Editing a minibinder against a DUF3052 protein

The target was a DUF3052 domain-containing protein from the Terrabacteria group.

Target sequence: MSDPPAAAGKLQLQSGQTVALLNCPRALERTLLNDVDGLRRMDRDPASADAVIAFVIRSDELSTVARPAIDAGRRDALAWLAYPKGGRLGTDLNRDSLRAALEADGVQPVRQVALDDVWSALRLRPR

Starting binder sequence: SLRARIARLVERLRRRMPPGELEAALRVARERAAARAGPNSLRALRDEYEYVLWLNMPEDEDDDEAEEQ

Predicted complex (target, then binder):
């Protein structure tokens, strides 16, 4: 119909919110920050951010880069885990392993959105 | 509306699973939503139906629908 929602809209980011963007690709970072006026970065204290979005390529990043987003999901905050589609970027992540790891940590995906041609994001809710 | 979104989620699920499995999945989802947020939370119900849909989507399919935002 009209303009499709930008990635920031799909992620439900709103003007004036604080956001932690963890391991975010540079080009997508610029897109998100340009699309939403007044987003404030809180990468150094993600537990205090309104939104936490972690970008992971490899499974060993789930216990590190993704930890703050998983914790935010357990708190029912605005939490997303982004990963490459269709094996792009040499990812070893797949849907079954992501689901199993997330559920073991007390969260579940409740929505998947495309951020761009490479990245999808999973909305995390408490399990 | 949230009710309209829930109805669309049910229709999408109906296309992906046999009727008996659908009824069982929706019953479990309703129970899970009620346990988390009480019997009247449409947001929790939407979330649990979205989880079931995600479990039943092909791995490479993205949910690109933005109208629910």

The structures and binding effects described here, however plausible, were computed rather than measured.

The first mutant changed Glu50 to Pro in the binder's third helix, and it was predicted to bind far less avidly than the starting design. Glu50 had rested against the target's Val110. The mutant could not be placed reliably on the target, so there were no new contacts to compare, but proline lacks a backbone amide hydrogen and may have disrupted the helix. The starting sequence remained the working design.

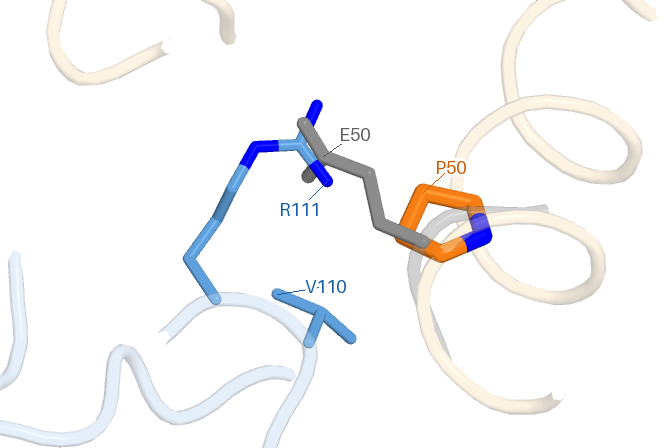
Glu50 to Pro beside target Val110 and Arg111, with the old side chain gray, the new one orange and target residues blue. Only one of the repeated predictions is pictured each time, with dashes for its possible hydrogen bonds; the discussion ignores those that don't recur across predictions.

Changing Asp62 to Leu, in the loop after the third helix, tightened the binder's predicted grip. The aspartate had formed a salt bridge with target Lys85, hydrogen bonded to Gln112 and Ser120, and touched Ala114. Leucine simply lay against Gln112. The pose also shifted: the loop lost backbone hydrogen bonds to Gln112, while binder Arg36 and Asp47 settled against target Arg127 and Val110, respectively. The benefit may have come from this rearrangement as much as from leucine's own contact. This mutant became the working design.

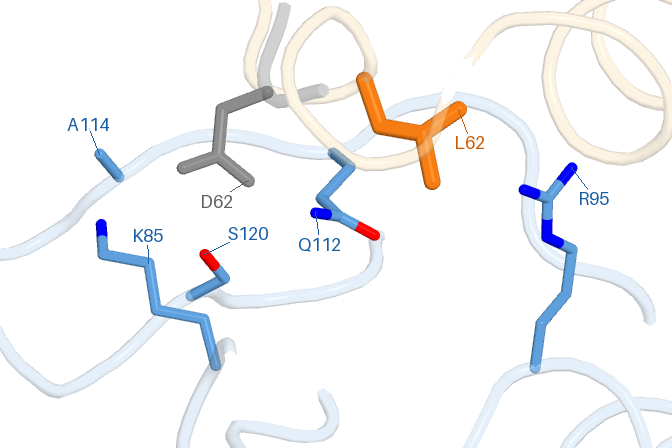
Asp62 to Leu, with target Lys85, Arg95, Gln112, Ala114 and Ser120.

At the same position, Leu62 to Val gave what was predicted to be a worse binder. Valine still touched target Gln112, but the binder's neighboring Asp63 lost its salt bridge to Lys85 and its hydrogen bond to Gln112. Valine is shorter and branches nearer the backbone, which may have changed how the loop lay. Leu62 stayed.

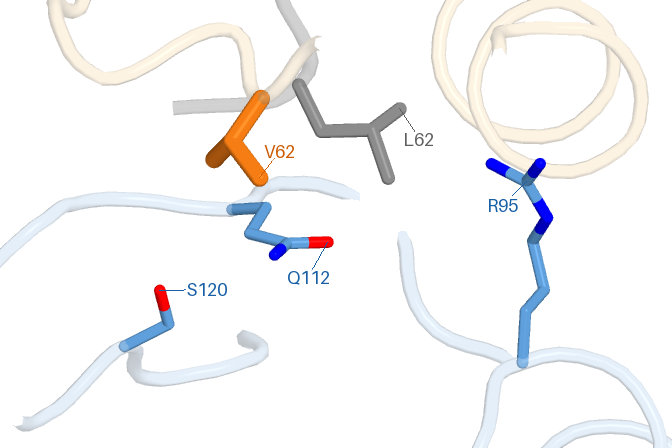
Leu62 to Val, with target Arg95, Gln112 and Ser120.

In the Tyr51 to His mutant, the binder's modelled hold was weaker. From the third helix, tyrosine had hydrogen bonded to target Glu103 while leaning on that residue, Gln108 and Pro109. Histidine found hydrogen bonds to Gln108 and the Pro109 backbone but no longer engaged Glu103. Those new bonds apparently could not replace the reach and surface of the larger ring, and Tyr51 was kept.

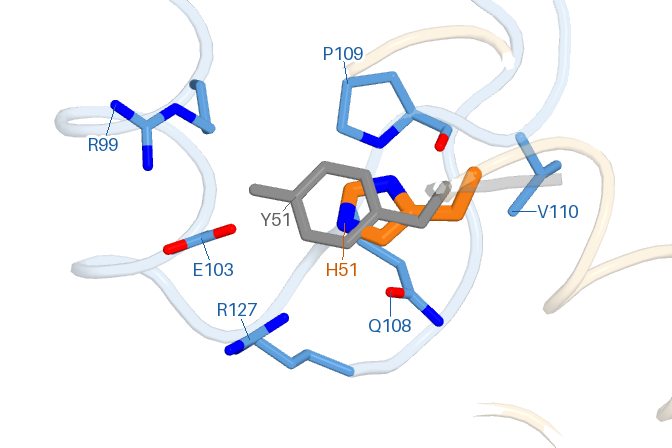
Tyr51 to His, with target residues including Glu103, Gln108 and Pro109.

The Arg36 to Glu mutant, altered in the second helix, was expected to bind less avidly than the working design. Arginine had donated a hydrogen bond to the backbone of target Pro126 and lain along Arg127. Glutamate made no lasting contact, despite the positive charge on Arg127. It is shorter and cannot donate that bond, and it seemingly offered nothing in exchange. The edit was dropped.

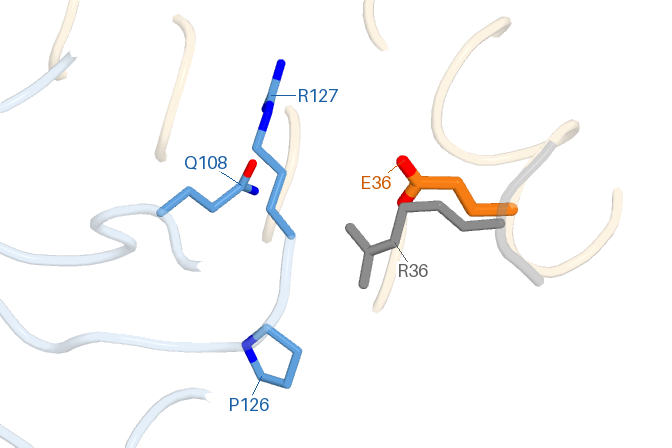
Arg36 to Glu, with target Gln108, Pro126 and Arg127.

With Arg36 to Lys, the computed grip was tighter than before. Lysine preserved both the hydrogen bond to the target's Pro126 backbone and the contact with Arg127. Elsewhere, binder Arg5 came against target Arg111, and binder Glu59 lost a salt bridge to Arg95. A flexible, amine-tipped chain suits a backbone carbonyl, but such similar contacts did not explain its advantage over arginine. Lys36 joined Leu62 in the working design.

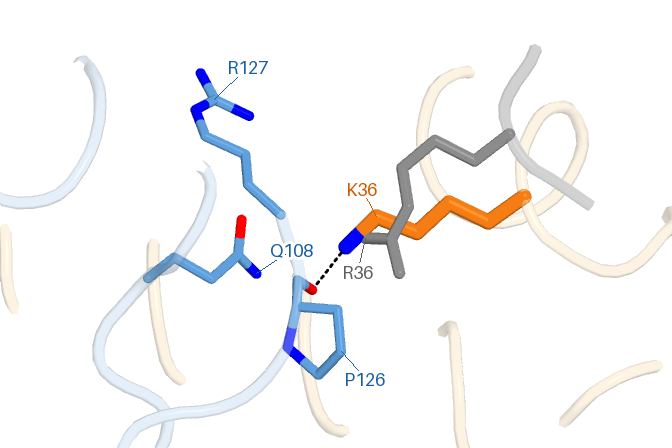
Arg36 to Lys, with target Gln108, Pro126 and Arg127.

Asp47 to Gly, in the third helix, produced a poorer binder by prediction. Aspartate had sat against target Val110 and Arg125, pairing its negative charge with the arginine. Glycine only grazed Gln108 and Val110, and binder Trp54 lost touch with target Leu98. Removing a salt bridge and its surrounding packing from this arginine-rich surface was the likely cost, so Asp47 remained.

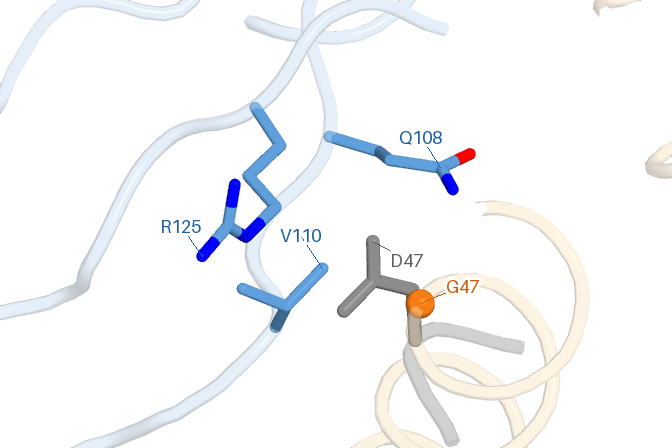
Asp47 to Gly, with target Gln108, Val110 and Arg125.

In the Glu50 to Gly mutant, one turn along the same helix, the predicted hold was stronger. In the working design, glutamate had touched target Val110 and formed a salt bridge with Arg111, whereas glycine scarcely reached Val110. No new contact accounted for the gain. One possibility was that space was tight here and the helix sat more comfortably without a side chain. Gly50 was carried forward with Lys36 and Leu62.

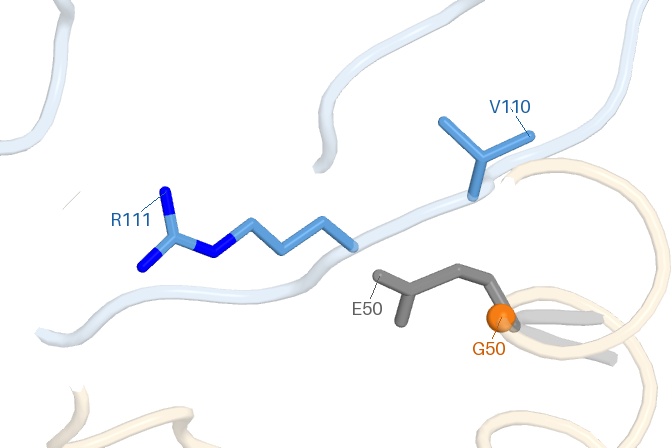
Glu50 to Gly, with target Val110 and Arg111.

The Leu9 to Val mutant was expected to bind about as well as the working design. Neither side chain, on the binder's first helix, made a persistent contact with the target, which fit the neutral result. Binder Arg5 picked up a contact with target Arg111 to no evident benefit, and the edit was not kept.

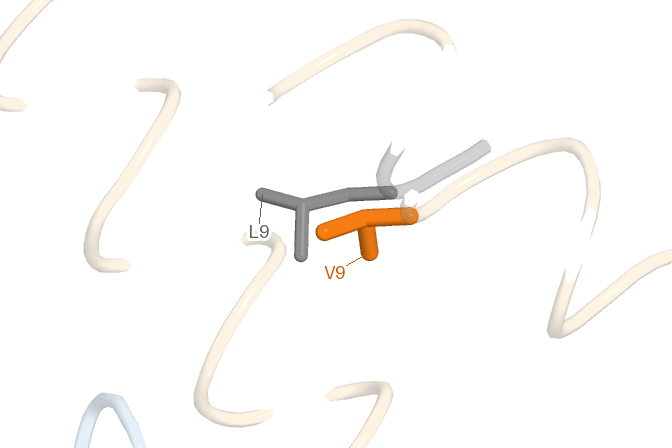
Leu9 to Val, with no target residue near enough to be drawn.

Changing Arg32 to Glu in the second helix left the modelled grip far looser. Arginine had hydrogen bonded to target Gln108 while sitting near the similarly charged Arg127. Reversing the charge might have looked attractive, but glutamate held on to neither residue. Arginine's length and its bond to Gln108 seemed to matter more than any repulsion, and it stayed.

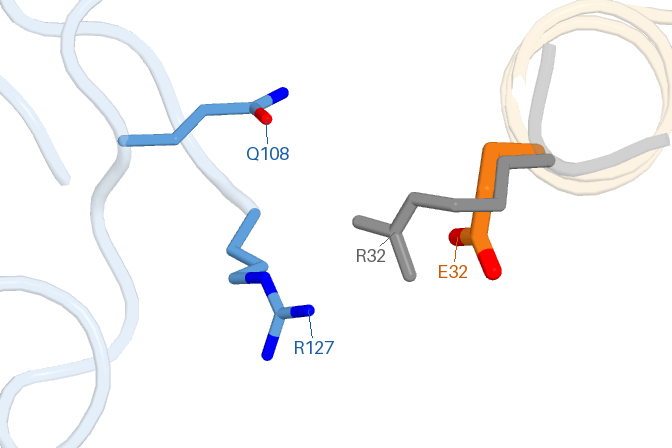
Arg32 to Glu, with target Gln108 and Arg127.

Tyr51 to Glu was predicted to make a far worse binder. The hydrogen bond to target Glu103 and the ring's packing against Gln108 and Pro109 gave way to faint contact with Arg99 and Gln108. Binder Asp64 also lost its salt bridge to target Arg111. Like histidine, glutamate failed to engage Glu103, but it also removed the ring and brought a like charge, which may explain the larger penalty. The working design kept its tyrosine.

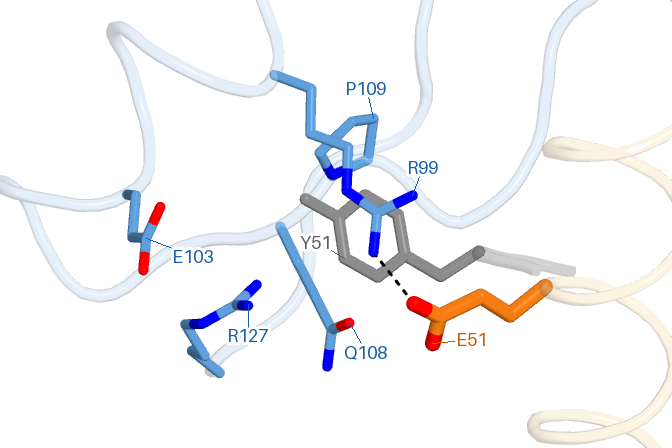
Tyr51 to Glu, with target Arg99, Glu103, Gln108, Pro109 and Arg127.

In the Glu59 to Met mutant, the computed hold was weaker. This loop glutamate had lain against target Arg95 and formed a salt bridge with it. Methionine still touched Arg95 and also reached Tyr83, but had no charge to offer. The added nonpolar contact apparently did not repay the lost pairing, and Glu59 was retained.

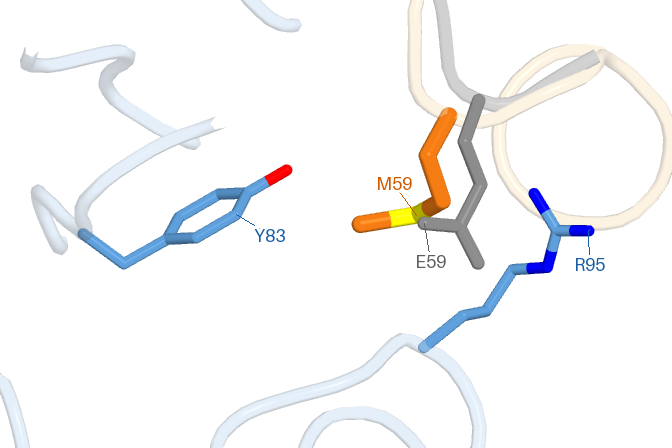
Glu59 to Met, with target Tyr83 and Arg95.

The Gly50 to Ile mutant was predicted to bind far less avidly than the working design. Isoleucine made fuller contact with target Val110 than glycine had, but binder Asp47 and Asp64 lost their packing against target Arg125 and Arg111, respectively. A bulky group branching close to the backbone may have nudged the helix out of position. The edit was discarded.

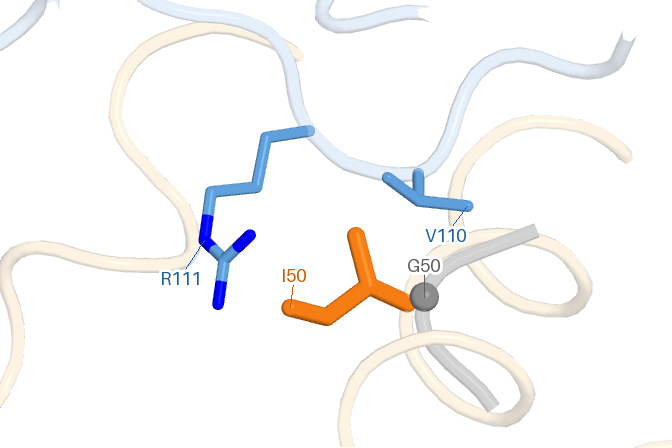
Gly50 to Ile, with target Val110 and Arg111.

With Gly50 to Leu, the expected grip was looser, though the loss was less severe than with isoleucine. Leucine also pressed on target Val110, while binder Trp54, Glu59 and Asp64 each gave up some packing. Leucine generally suits helices better than isoleucine or proline, perhaps softening the penalty, but the site still appeared to disfavor bulk. Gly50 stayed.

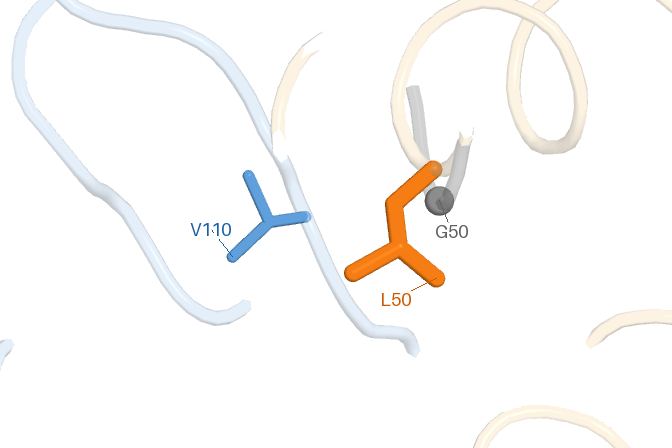
Gly50 to Leu, with target Val110.

Glu68 to Trp, near the end of the binder's tail, was predicted to be a neutral change. Glutamate had touched target Gln12 and paired with Arg111, while tryptophan lay against Pro5 instead. Either the two arrangements were of similar value or this end of the chain contributed little. The working design was left alone.

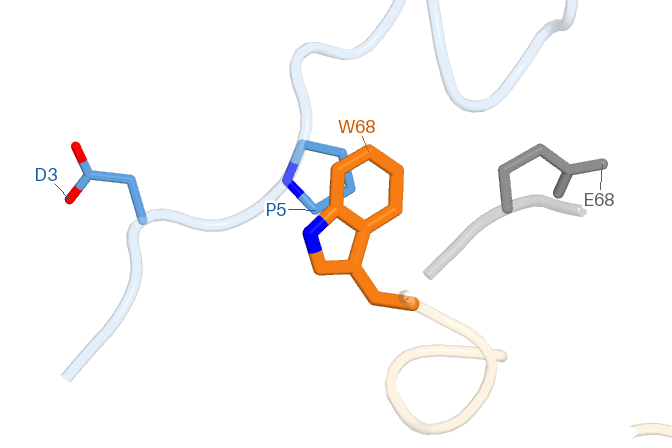
Glu68 to Trp, with target Asp3 and Pro5 and the old binder laid onto the new pose.

In the Lys36 to Phe mutant, the modelled hold was essentially unchanged. Phenylalanine gave up lysine's hydrogen bond to the target's Pro126 backbone and its contact with Arg127, resting on Arg125 and Pro126 instead. Ring packing seemed able to substitute, suggesting that this position did not require a positive charge. Lys36 remained in place.

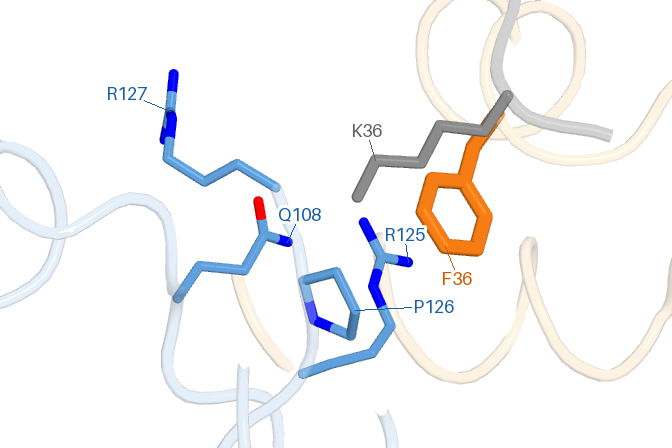
Lys36 to Phe, with target Gln108, Arg125, Pro126 and Arg127.

The Ala66 to Gln mutant was expected to bind much as the working design did. Alanine's backbone had hydrogen bonded to target Arg111, which glutamine only brushed. As at position 68, a contact near the end of the tail appeared dispensable. The edit was not adopted.

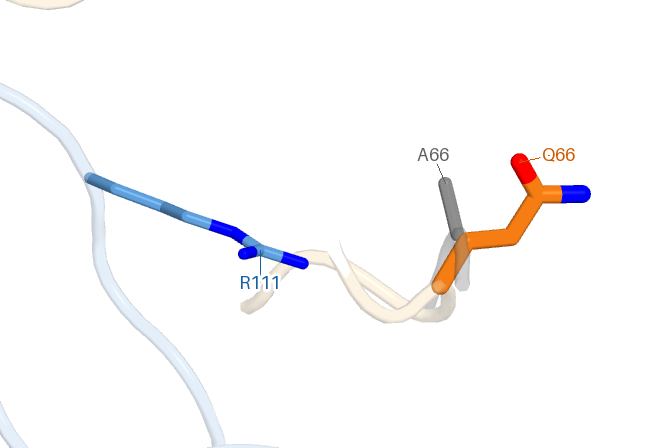
Ala66 to Gln, with target Arg111.

Changing Trp54 to Gln in the third helix loosened the predicted grip. Tryptophan had nestled among target Arg95, Leu98, Arg99, Pro109 and Leu122 and hydrogen bonded to Gln112. Glutamine retained only the Pro109 contact and the hydrogen bond from its own backbone to Arg95. The smaller, polar side chain probably left uncovered much of the nonpolar surface that the indole ring had buried. Trp54 was kept.

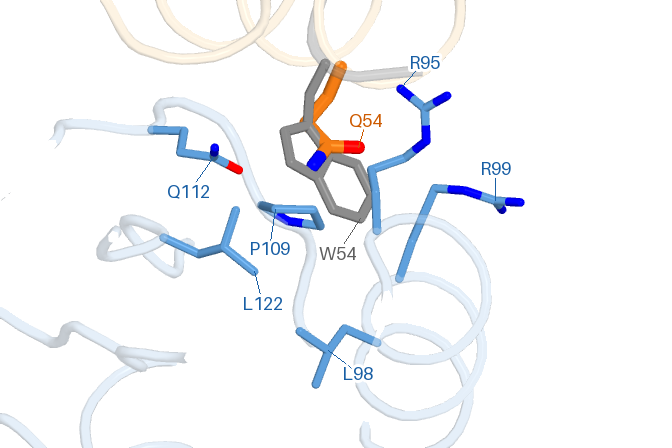
Trp54 to Gln, with target Arg95, Leu98, Arg99, Pro109, Gln112 and Leu122.

The best design overall combined Arg36 to Lys, Glu50 to Gly and Asp62 to Leu. It was predicted to bind far better than the starting design, and its interface was modelled with confidence.

Final binder sequence: SLRARIARLVERLRRRMPPGELEAALRVARERAAAKAGPNSLRALRDEYGYVLWLNMPEDELDDEAEEQ

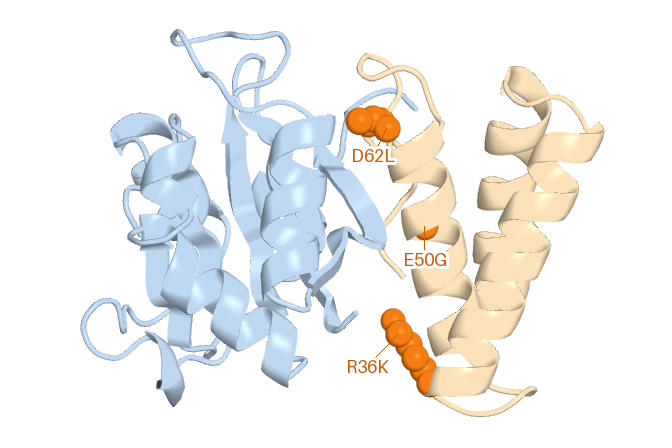
The final complex, with the target pale blue, the binder pale orange and the side chains that differ from the start as orange spheres.

Taken together, the predictions favored a binder whose third helix presented two large aromatic side chains: Trp54 for the patch around target Leu98, Pro109 and Leu122, and Tyr51 to cover Gln108 and Pro109 while reaching Glu103. Beside them, facing target Val110, position 50 did best with glycine, even though larger residues made more contact there.

Around that core, the predictions favored acidic side chains at binder positions 47 and 59, paired with target Arg125 and Arg95, and the long hydrogen bond donor Arg32 for target Gln108. Binder position 36 did about equally well with lysine or phenylalanine against target Pro126. At position 62, leucine was preferred to aspartate or valine, in an arrangement where binder Asp63 engaged target Lys85, Gln112 and Ser120. Binder positions 9, 66 and 68 tolerated the one edit tried at each.

The predictions argued against proline or bulk at position 50, smaller polar replacements for the two aromatics, and removing the acids at 47 and 59. They also argued against adding negative charge merely because this face of the target was rich in arginine: glutamate at binder position 32 or 36 gave up existing contacts and found no steady partner.